# Nanobody variants against a bacterial nucleotidyltransferase

Target, a bacterial nucleotidyltransferase: MNAFDPLQILQVLDKHKVRFVVIGGIAGRLWGSTTVTNDLDICYARDRQNLEALATALRELKVKLRGADRDLQFIADARTLKMGDCFTFTTIAGNLECLGTPVGSGGYEALARTATRMDVGGVTILVASIEDLIQMKRAAGRPKDLIEVEVLAAVREELEGR

Starting nanobody, numbered sequentially along the chain: QVQLVESGGGVVQPGRSLRLSCAASGFTIIDIDMGWYRQAPGKQRELVAYILAVLNLKRYADSVKGRFTISRDNSKNTMYLQMNSLKPEDTAVYYCARFFPILRGASYWGQGTQVTVSS

Here is the predicted structure of the unmutated complex.
């Protein structure tokens, strides 16, 4: 079985000094959600220096756009990243979604202000706050997202009760 | 009802090994982050090792790195702590718990199992 290895993706992003906040299902899992997820979602900073760092990391991860025409070649460079806002990739370590401004968020700077730093074995990452995760899931609004809101709210209550 | 039960403790001489078990009931451990803690007399509980299911990541306190190995057997719904090269300073009551990686918190504490390392 091919393994989804989000740690490998995170290590490559950190190696290249990419500024990002972990969001979505992996962030929920790191807070304590038991909901299974098969991709890594990040919100990235949109300044040119960061877009260049992200492009370099994406090239090392050998990304391809998911759902794009098979003949369409994605060029991982800062200009292309600046022109878009949501990129859904496959990588050598599994699926990665990169968002400039996730729905229900204020973007990287807002998410980073309330994010929690976490050390995962020599890589320090920012993880979106449980409140921001809930807000993004509510904004997405699909039935599965609204179920996950309930899961995250329950995790939050358990953590507050400790 | 969610319950964790530790076993496998005992009295051993320095340099010997023990394997602790943490049997889970009321939930399945395959997607749950779990940790081993210990508490020596007069001290606070300290995190010894943990496993993050979502990242397939195992981590250890510096004092036990290289000597202890955390593992799990999902078919038996059981987590283990293999403790090699035991030292007197490893003497403690050992607990397993559900681990919350961001706050480094824990819940569903078991009763604990005593490990005593002495001549």
């Amino acid at each position: 079985m091919n393994a989804f290895d989000p740690l490998q993706i995170l290590q490559v992003l950190d190696k290249h000094k990419v500024r990002f906040v972990v969001i979505g299902g992996i962030a929920g899992r790191l807070w304590g959600s038991t909901t299974v997820t098969n991709d890594l979602d990040i919100c990235y900073a949109r300044d040119r220096q960061n877009l260049e760092a992200l492009a370099t990391a994406l090239r090392e991860l050998k990304v391809k756009l998911r759902g794009a025409d098979r003949d369409l070649q994605f060029i991982a460079d800062a200009r292309t990243l600046k022109m878009g806002d949501c990129f859904t990739f496959t990588t050598i370590a599994g699926n990665l979604e990169c968002l400039g401004t996730p729905v229900g968020s204020g973007g990287y700077e807002a998410l980073a202000r309330t994010a929690t730093r976490m050390d995962v074995g020599g890589v320090t990452i920012l993880v979106a706050s449980i409140e921001d995760l809930i807000q993004m899931k509510r904004a997405a609004g699909r039935p599965k997202d609204l179920i996950e809101v309930e899961v995250l709210a329950a995790v939050r209550e358990e953590l507050e009760g400790r | 009802q969610v319950q964790l039960v530790e076993s496998g403790g005992g009295v051993v001489q320095p340099g010997r090994s023990l394997r602790l078990s943490c049997a889970a009931s009321g939930f399945t451990i395959i997607d749950i982050d779990m940790g081993w803690y210990r508490q020596a007399p007069g001290k606070q509980r300290e995190l010894v090792a943990y496993i993050l299911a979502v990242l397939n990541l195992k981590r250890y306190a510096d004092s036990v790195k290289g000597r202890f190995t955390i593992s799990r057997d999902n078919s038996k719904n059981t987590m283990y702590l293999q403790m090699n090269s035991l030292k007197p300073e490893d003497t403690a009551v050992y607990y397993c718990a559900r681990f919350f990686p961001i706050l480094r918190g824990a819940s569903y504490w078991g009763q604990g199992t005593q490990v005593t390392v002495s001549s």

Every structure and effect reported here rests on a computed prediction of the interface, and none was measured.

## CDR1 beside target R29

The first design carried D31N in CDR1, a mutation predicted to stabilize binding. Both residues formed a backbone hydrogen bond to target R29, but the asparagine also packed against that arginine. The neutral amide may have settled more closely alongside it than the carboxylate did. D31N was carried forward in the parent sequence, the best design so far.

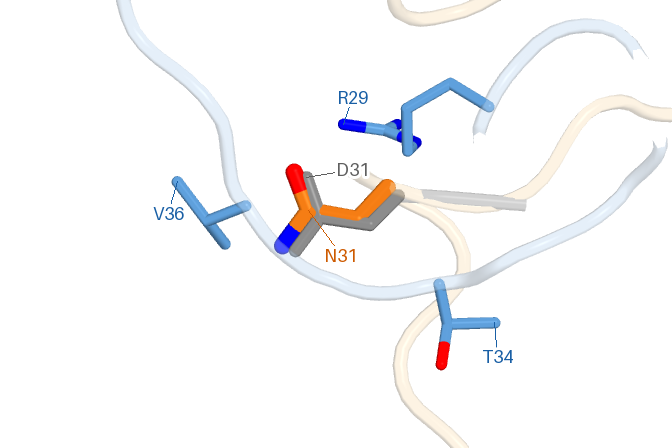
D31N beside target R29, T34 and V36, with the old side chain in gray, the new one in orange and target residues in blue. These views use one predicted model apiece and draw its polar contacts as dashes; a bond that most other predictions lack is treated as absent in the text.

## CDR3 over target G32, E158 and L159

Applied to this parent, F100K in CDR3 yielded a looser predicted binder. The phenylalanine had rested on target loop residue G32 and helix residues E158 and L159. Lysine kept G32 and formed a salt bridge with E158, but lost L159.

Elsewhere, binder D33 gained a salt bridge with target R29, and binder R59 and I102 gained hydrogen bonds to the backbones of target D119 and L30, respectively. Binder R98 lost its hydrogen bond to the target G32 backbone, while binder P101 and I102 parted from target M118 and T116, respectively. The new polar contacts apparently did not make up for these losses.

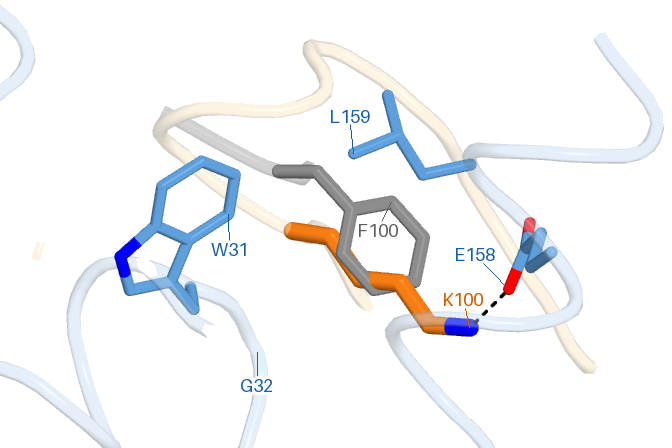
F100K with target W31, G32, E158 and L159.

With F100V at the same position, binding was expected to decrease relative to the parent sequence. Valine only grazed target W31 and G32 and no longer reached E158 or L159. Binder V54 gained contact with target I26, and binder I102 a backbone hydrogen bond with target L30. However, binder L55, R98 and P101 lost their respective contacts with target L30, G32 and M118. Both substitutions suggested that a large hydrophobic ring suited the span between the target's loop and helix, and F100 was retained.

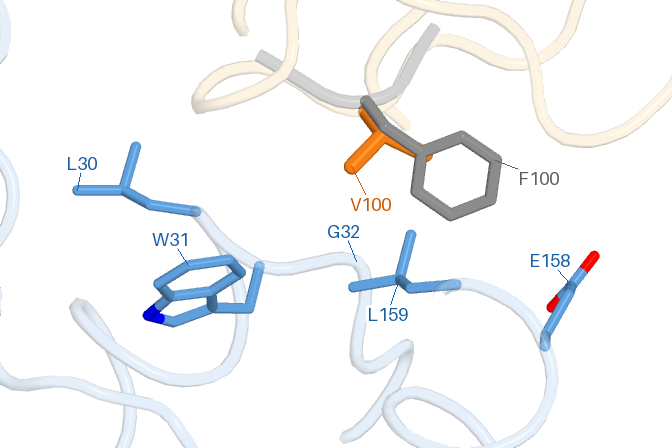
F100V with target L30, W31, G32, E158 and L159.

## The CDRs around target L30 to T34

The next design combined I32L in CDR1 with I102P in CDR3, and the pair was predicted to be strongly destabilizing for binding. In the parent, binder I32 lay against target T34, while binder I102 occupied a largely hydrophobic patch formed by target L30, W31, T116 and V127. The variant could not be placed reliably on the target, and this design alone could not separate the effects of the two mutations.

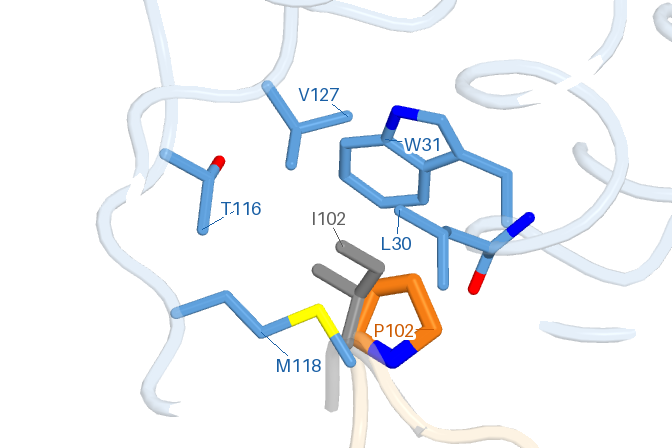
I102P from the double mutant, laid onto the parent's pose, with target L30, W31, T116, M118 and V127.

Applied alone, I102P gave a much looser predicted binder. No dependable binding geometry emerged, so new contacts could not be assigned. Proline has less reach than isoleucine, restricts the backbone and lacks an amide hydrogen, any of which could have disturbed the fit against target L30 and W31. This mutation was sufficient for a large loss, leaving the effect of I32L unknown.

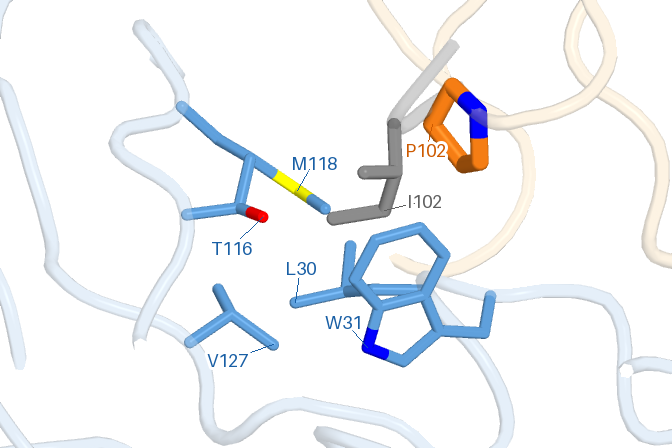
I102P with target L30, W31, T116, M118 and V127.

Once I32W was introduced into CDR1, binding was expected to fall far below that of the parent sequence. Isoleucine had packed against target T34, whereas the tryptophan variant's position on the target was uncertain. The indole may have been too bulky for the space beside this target loop.

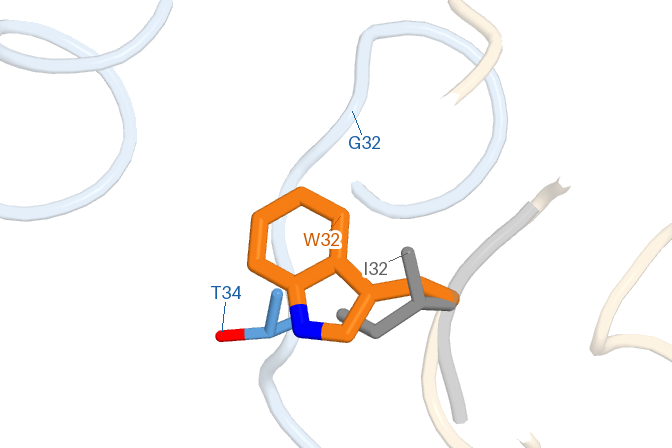
I32W, laid onto the parent's pose, with target G32 and T34.

For L55V in CDR2 together with R98Y in CDR3, the prediction was a large destabilization of binding. Binder L55 had contacted the hydrophobic target residues P6, L30 and V120, and binder R98 had donated a hydrogen bond to the target G32 backbone. The modelled complex was too uncertain to show what replaced these contacts. Valine may have been too short, or tyrosine unable to reproduce the arginine's bond, but neither mutation was tested alone. The parent still carried only D31N.

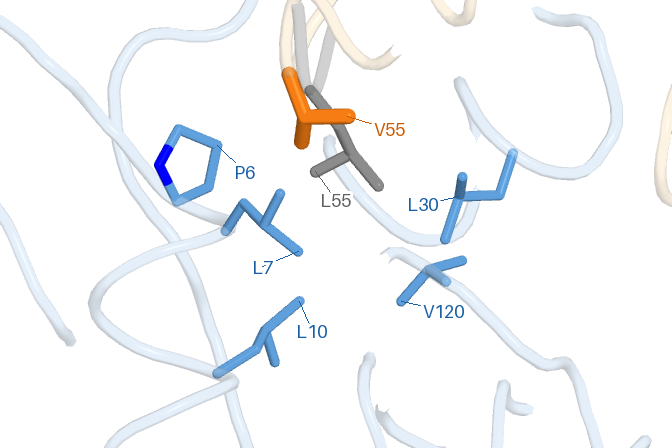
L55V from the double mutant, laid onto the parent's pose, with target P6, L7, L10, L30 and V120.

## CDR2 and the target strand at M118 and V120

L52Y, applied to CDR2, produced a binder modelled as looser than the parent sequence. Leucine had only brushed target M118 and V120, whereas tyrosine packed against both. The added contact did not explain the result, although a large ring with a polar hydroxyl may have been awkward to accommodate beside these nonpolar side chains.

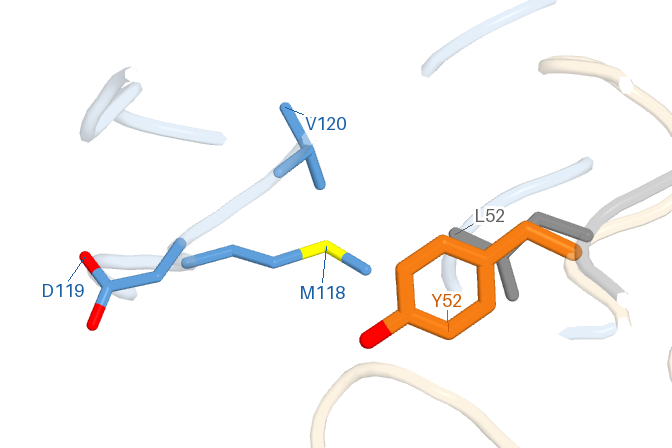
L52Y with target M118, D119 and V120.

With L52I instead, binding was expected to increase. Isoleucine itself made only marginal contact with target L30, M118 and V120, but nearby binder V54 gained packing against target I26. A compact, beta-branched residue may have helped by shaping CDR2 for its neighbours. L52I joined D31N in the parent sequence.

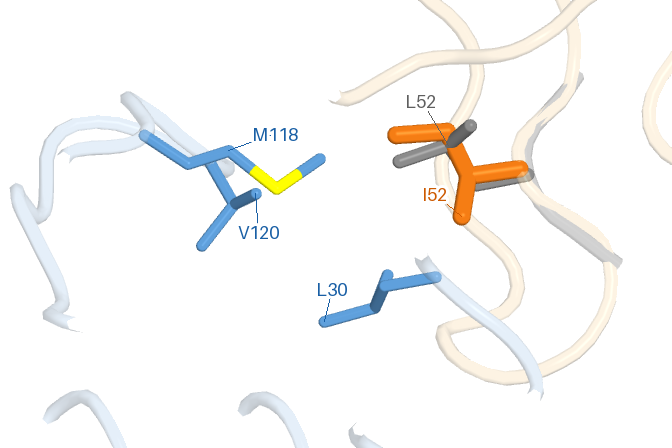
L52I with target L30, M118 and V120.

The CDR2 mutation N56D was predicted to be strongly destabilizing for binding. Neither asparagine nor aspartate held a persistent contact with the target, so the contacts offered no explanation. An effect of the added negative charge, or a change in loop conformation, remained possible. N56 was retained.

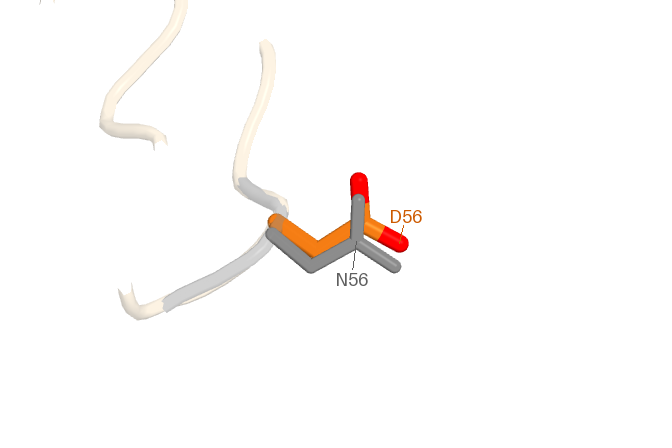
N56D, with no target residue close enough to be drawn.

## The contact between CDR1 and target R29

Applied to the current parent, the CDR1 reversion N31D yielded a looser predicted binder. Aspartate preserved the backbone hydrogen bond to target R29 and replaced the asparagine's packing against that residue with a salt bridge. In agreement with the first design, close contact from a neutral amide appeared to count for more than charge pairing, perhaps because a carboxylate is costlier to strip of water. N31 stayed.

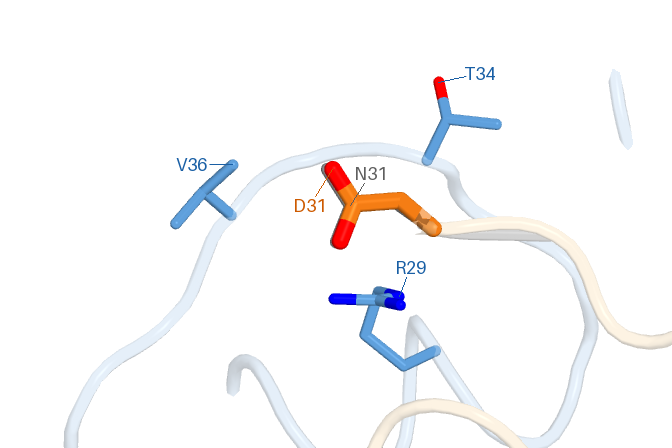
N31D with target R29, T34 and V36.

## The target surface from R29 and L30 across to R162

When A53V in CDR2 was combined with I102V in CDR3, binding was expected to rise above that of the parent sequence. Binder residue 53 only skimmed target R29, whether alanine or valine. In this parent, binder I102 had contacted target L30, W31, T116, M118 and V127. The smaller V102 kept the first three and added a hydrogen bond between its backbone and that of L30.

Binder F100 also gained contact with target V155, while binder P101 lost target M118. The shorter side chain may have let CDR3 sit closer, but the gain could not be assigned to either mutation. Both were carried forward.

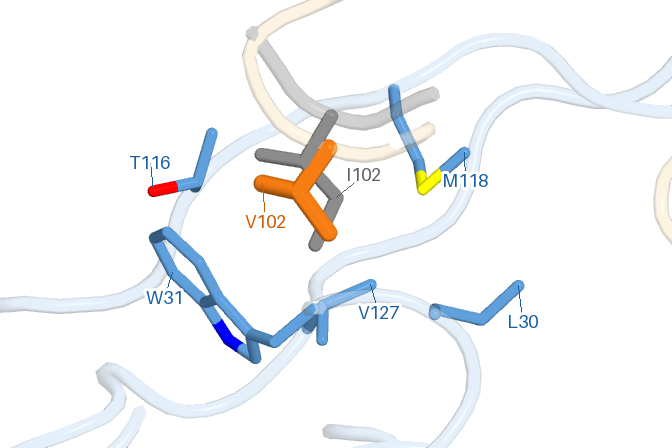
I102V from the double mutant, with target L30, W31, T116, M118 and V127.

The next mutation, G105V in CDR3, was predicted to stabilize binding. Glycine had scarcely reached target R162, whereas valine packed against it, and binder F100 lost its contact with target V155. Valine probably supplied a nonpolar surface for the aliphatic part of the arginine side chain. G105V entered the parent sequence.

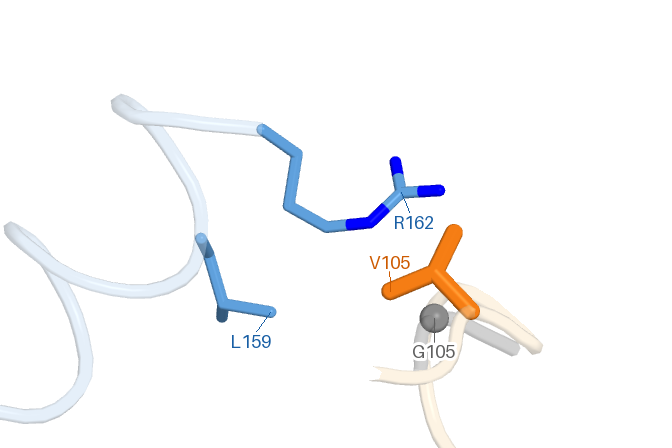
G105V with target L159 and R162.

P101Q, applied to CDR3, gave a far looser predicted binder. In this parent, proline sat against target L30 and M118, but the glutamine variant had no reliable placement. A flexible, polar residue plausibly removed both a hydrophobic contact and a restraint on the loop. P101 was kept.

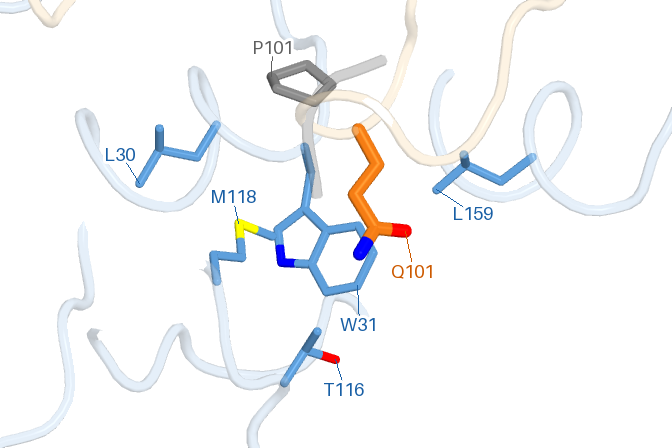
P101Q with target L30, W31, T116, M118 and L159.

With V105I and A106V together in CDR3, binding was expected to decrease sharply relative to the parent sequence. Binder I105 kept the contact with target R162 and added L159, while binder residue 106 remained at the fringe of R162. Farther away, binder N31 and I32 both lost their packing against target T34, and binder R98 lost its hydrogen bond to target G32. The extra bulk may have shifted the nanobody off that target loop, although neither mutation could be singled out. The pair was not retained.

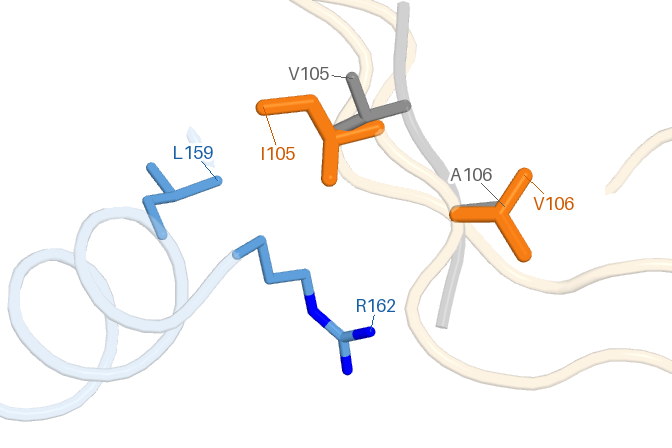
V105I and A106V with target L159 and R162.

## The whole interface

The best design overall carried D31N, L52I, A53V, I102V and G105V. Its predicted binding was far better than that of the starting nanobody, and its interface was modelled with confidence.

Final sequence: QVQLVESGGGVVQPGRSLRLSCAASGFTIINIDMGWYRQAPGKQRELVAYIIVVLNLKRYADSVKGRFTISRDNSKNTMYLQMNSLKPEDTAVYYCARFFPVLRVASYWGQGTQVTVSS

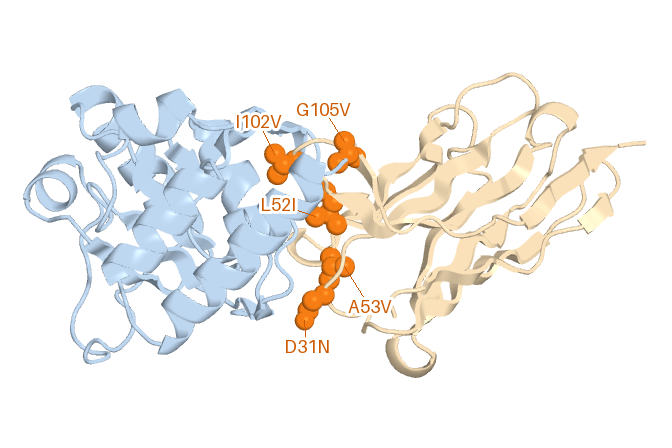
The final complex, with the target in pale blue, the binder in pale orange and side chains that differ from the start as orange spheres.

The predictions favored a mainly hydrophobic binder surface centred on target L30 and W31. In CDR3, this meant an aromatic ring at 100 reaching from target G32 to L159, proline at 101, and a branched aliphatic residue at 102. Binder L103, never varied, covered target W31 and L159, and valine at 105 extended the surface to target R162. In CDR2, binder V54, L55 and L57 together covered target P6, I26, L30 and V120, with isoleucine preferred at the peripheral position 52.

Around this core, the preferred design placed a neutral amide at binder position 31 against target R29 and isoleucine at 32 against target T34. It kept the hydrogen bond from binder R98 to the target G32 backbone, while binder S107 and Y108, also never varied, engaged target E158.

The predictions disfavored lysine or valine at binder position 100, glutamine at 101, proline at 102, tryptophan at 32, tyrosine at 52 and aspartate at 31 or 56, as well as the pairs L55V with R98Y and V105I with A106V. Overall, they favored side chains sized to their sites, and an added salt bridge or extra local packing did not by itself ensure better predicted binding.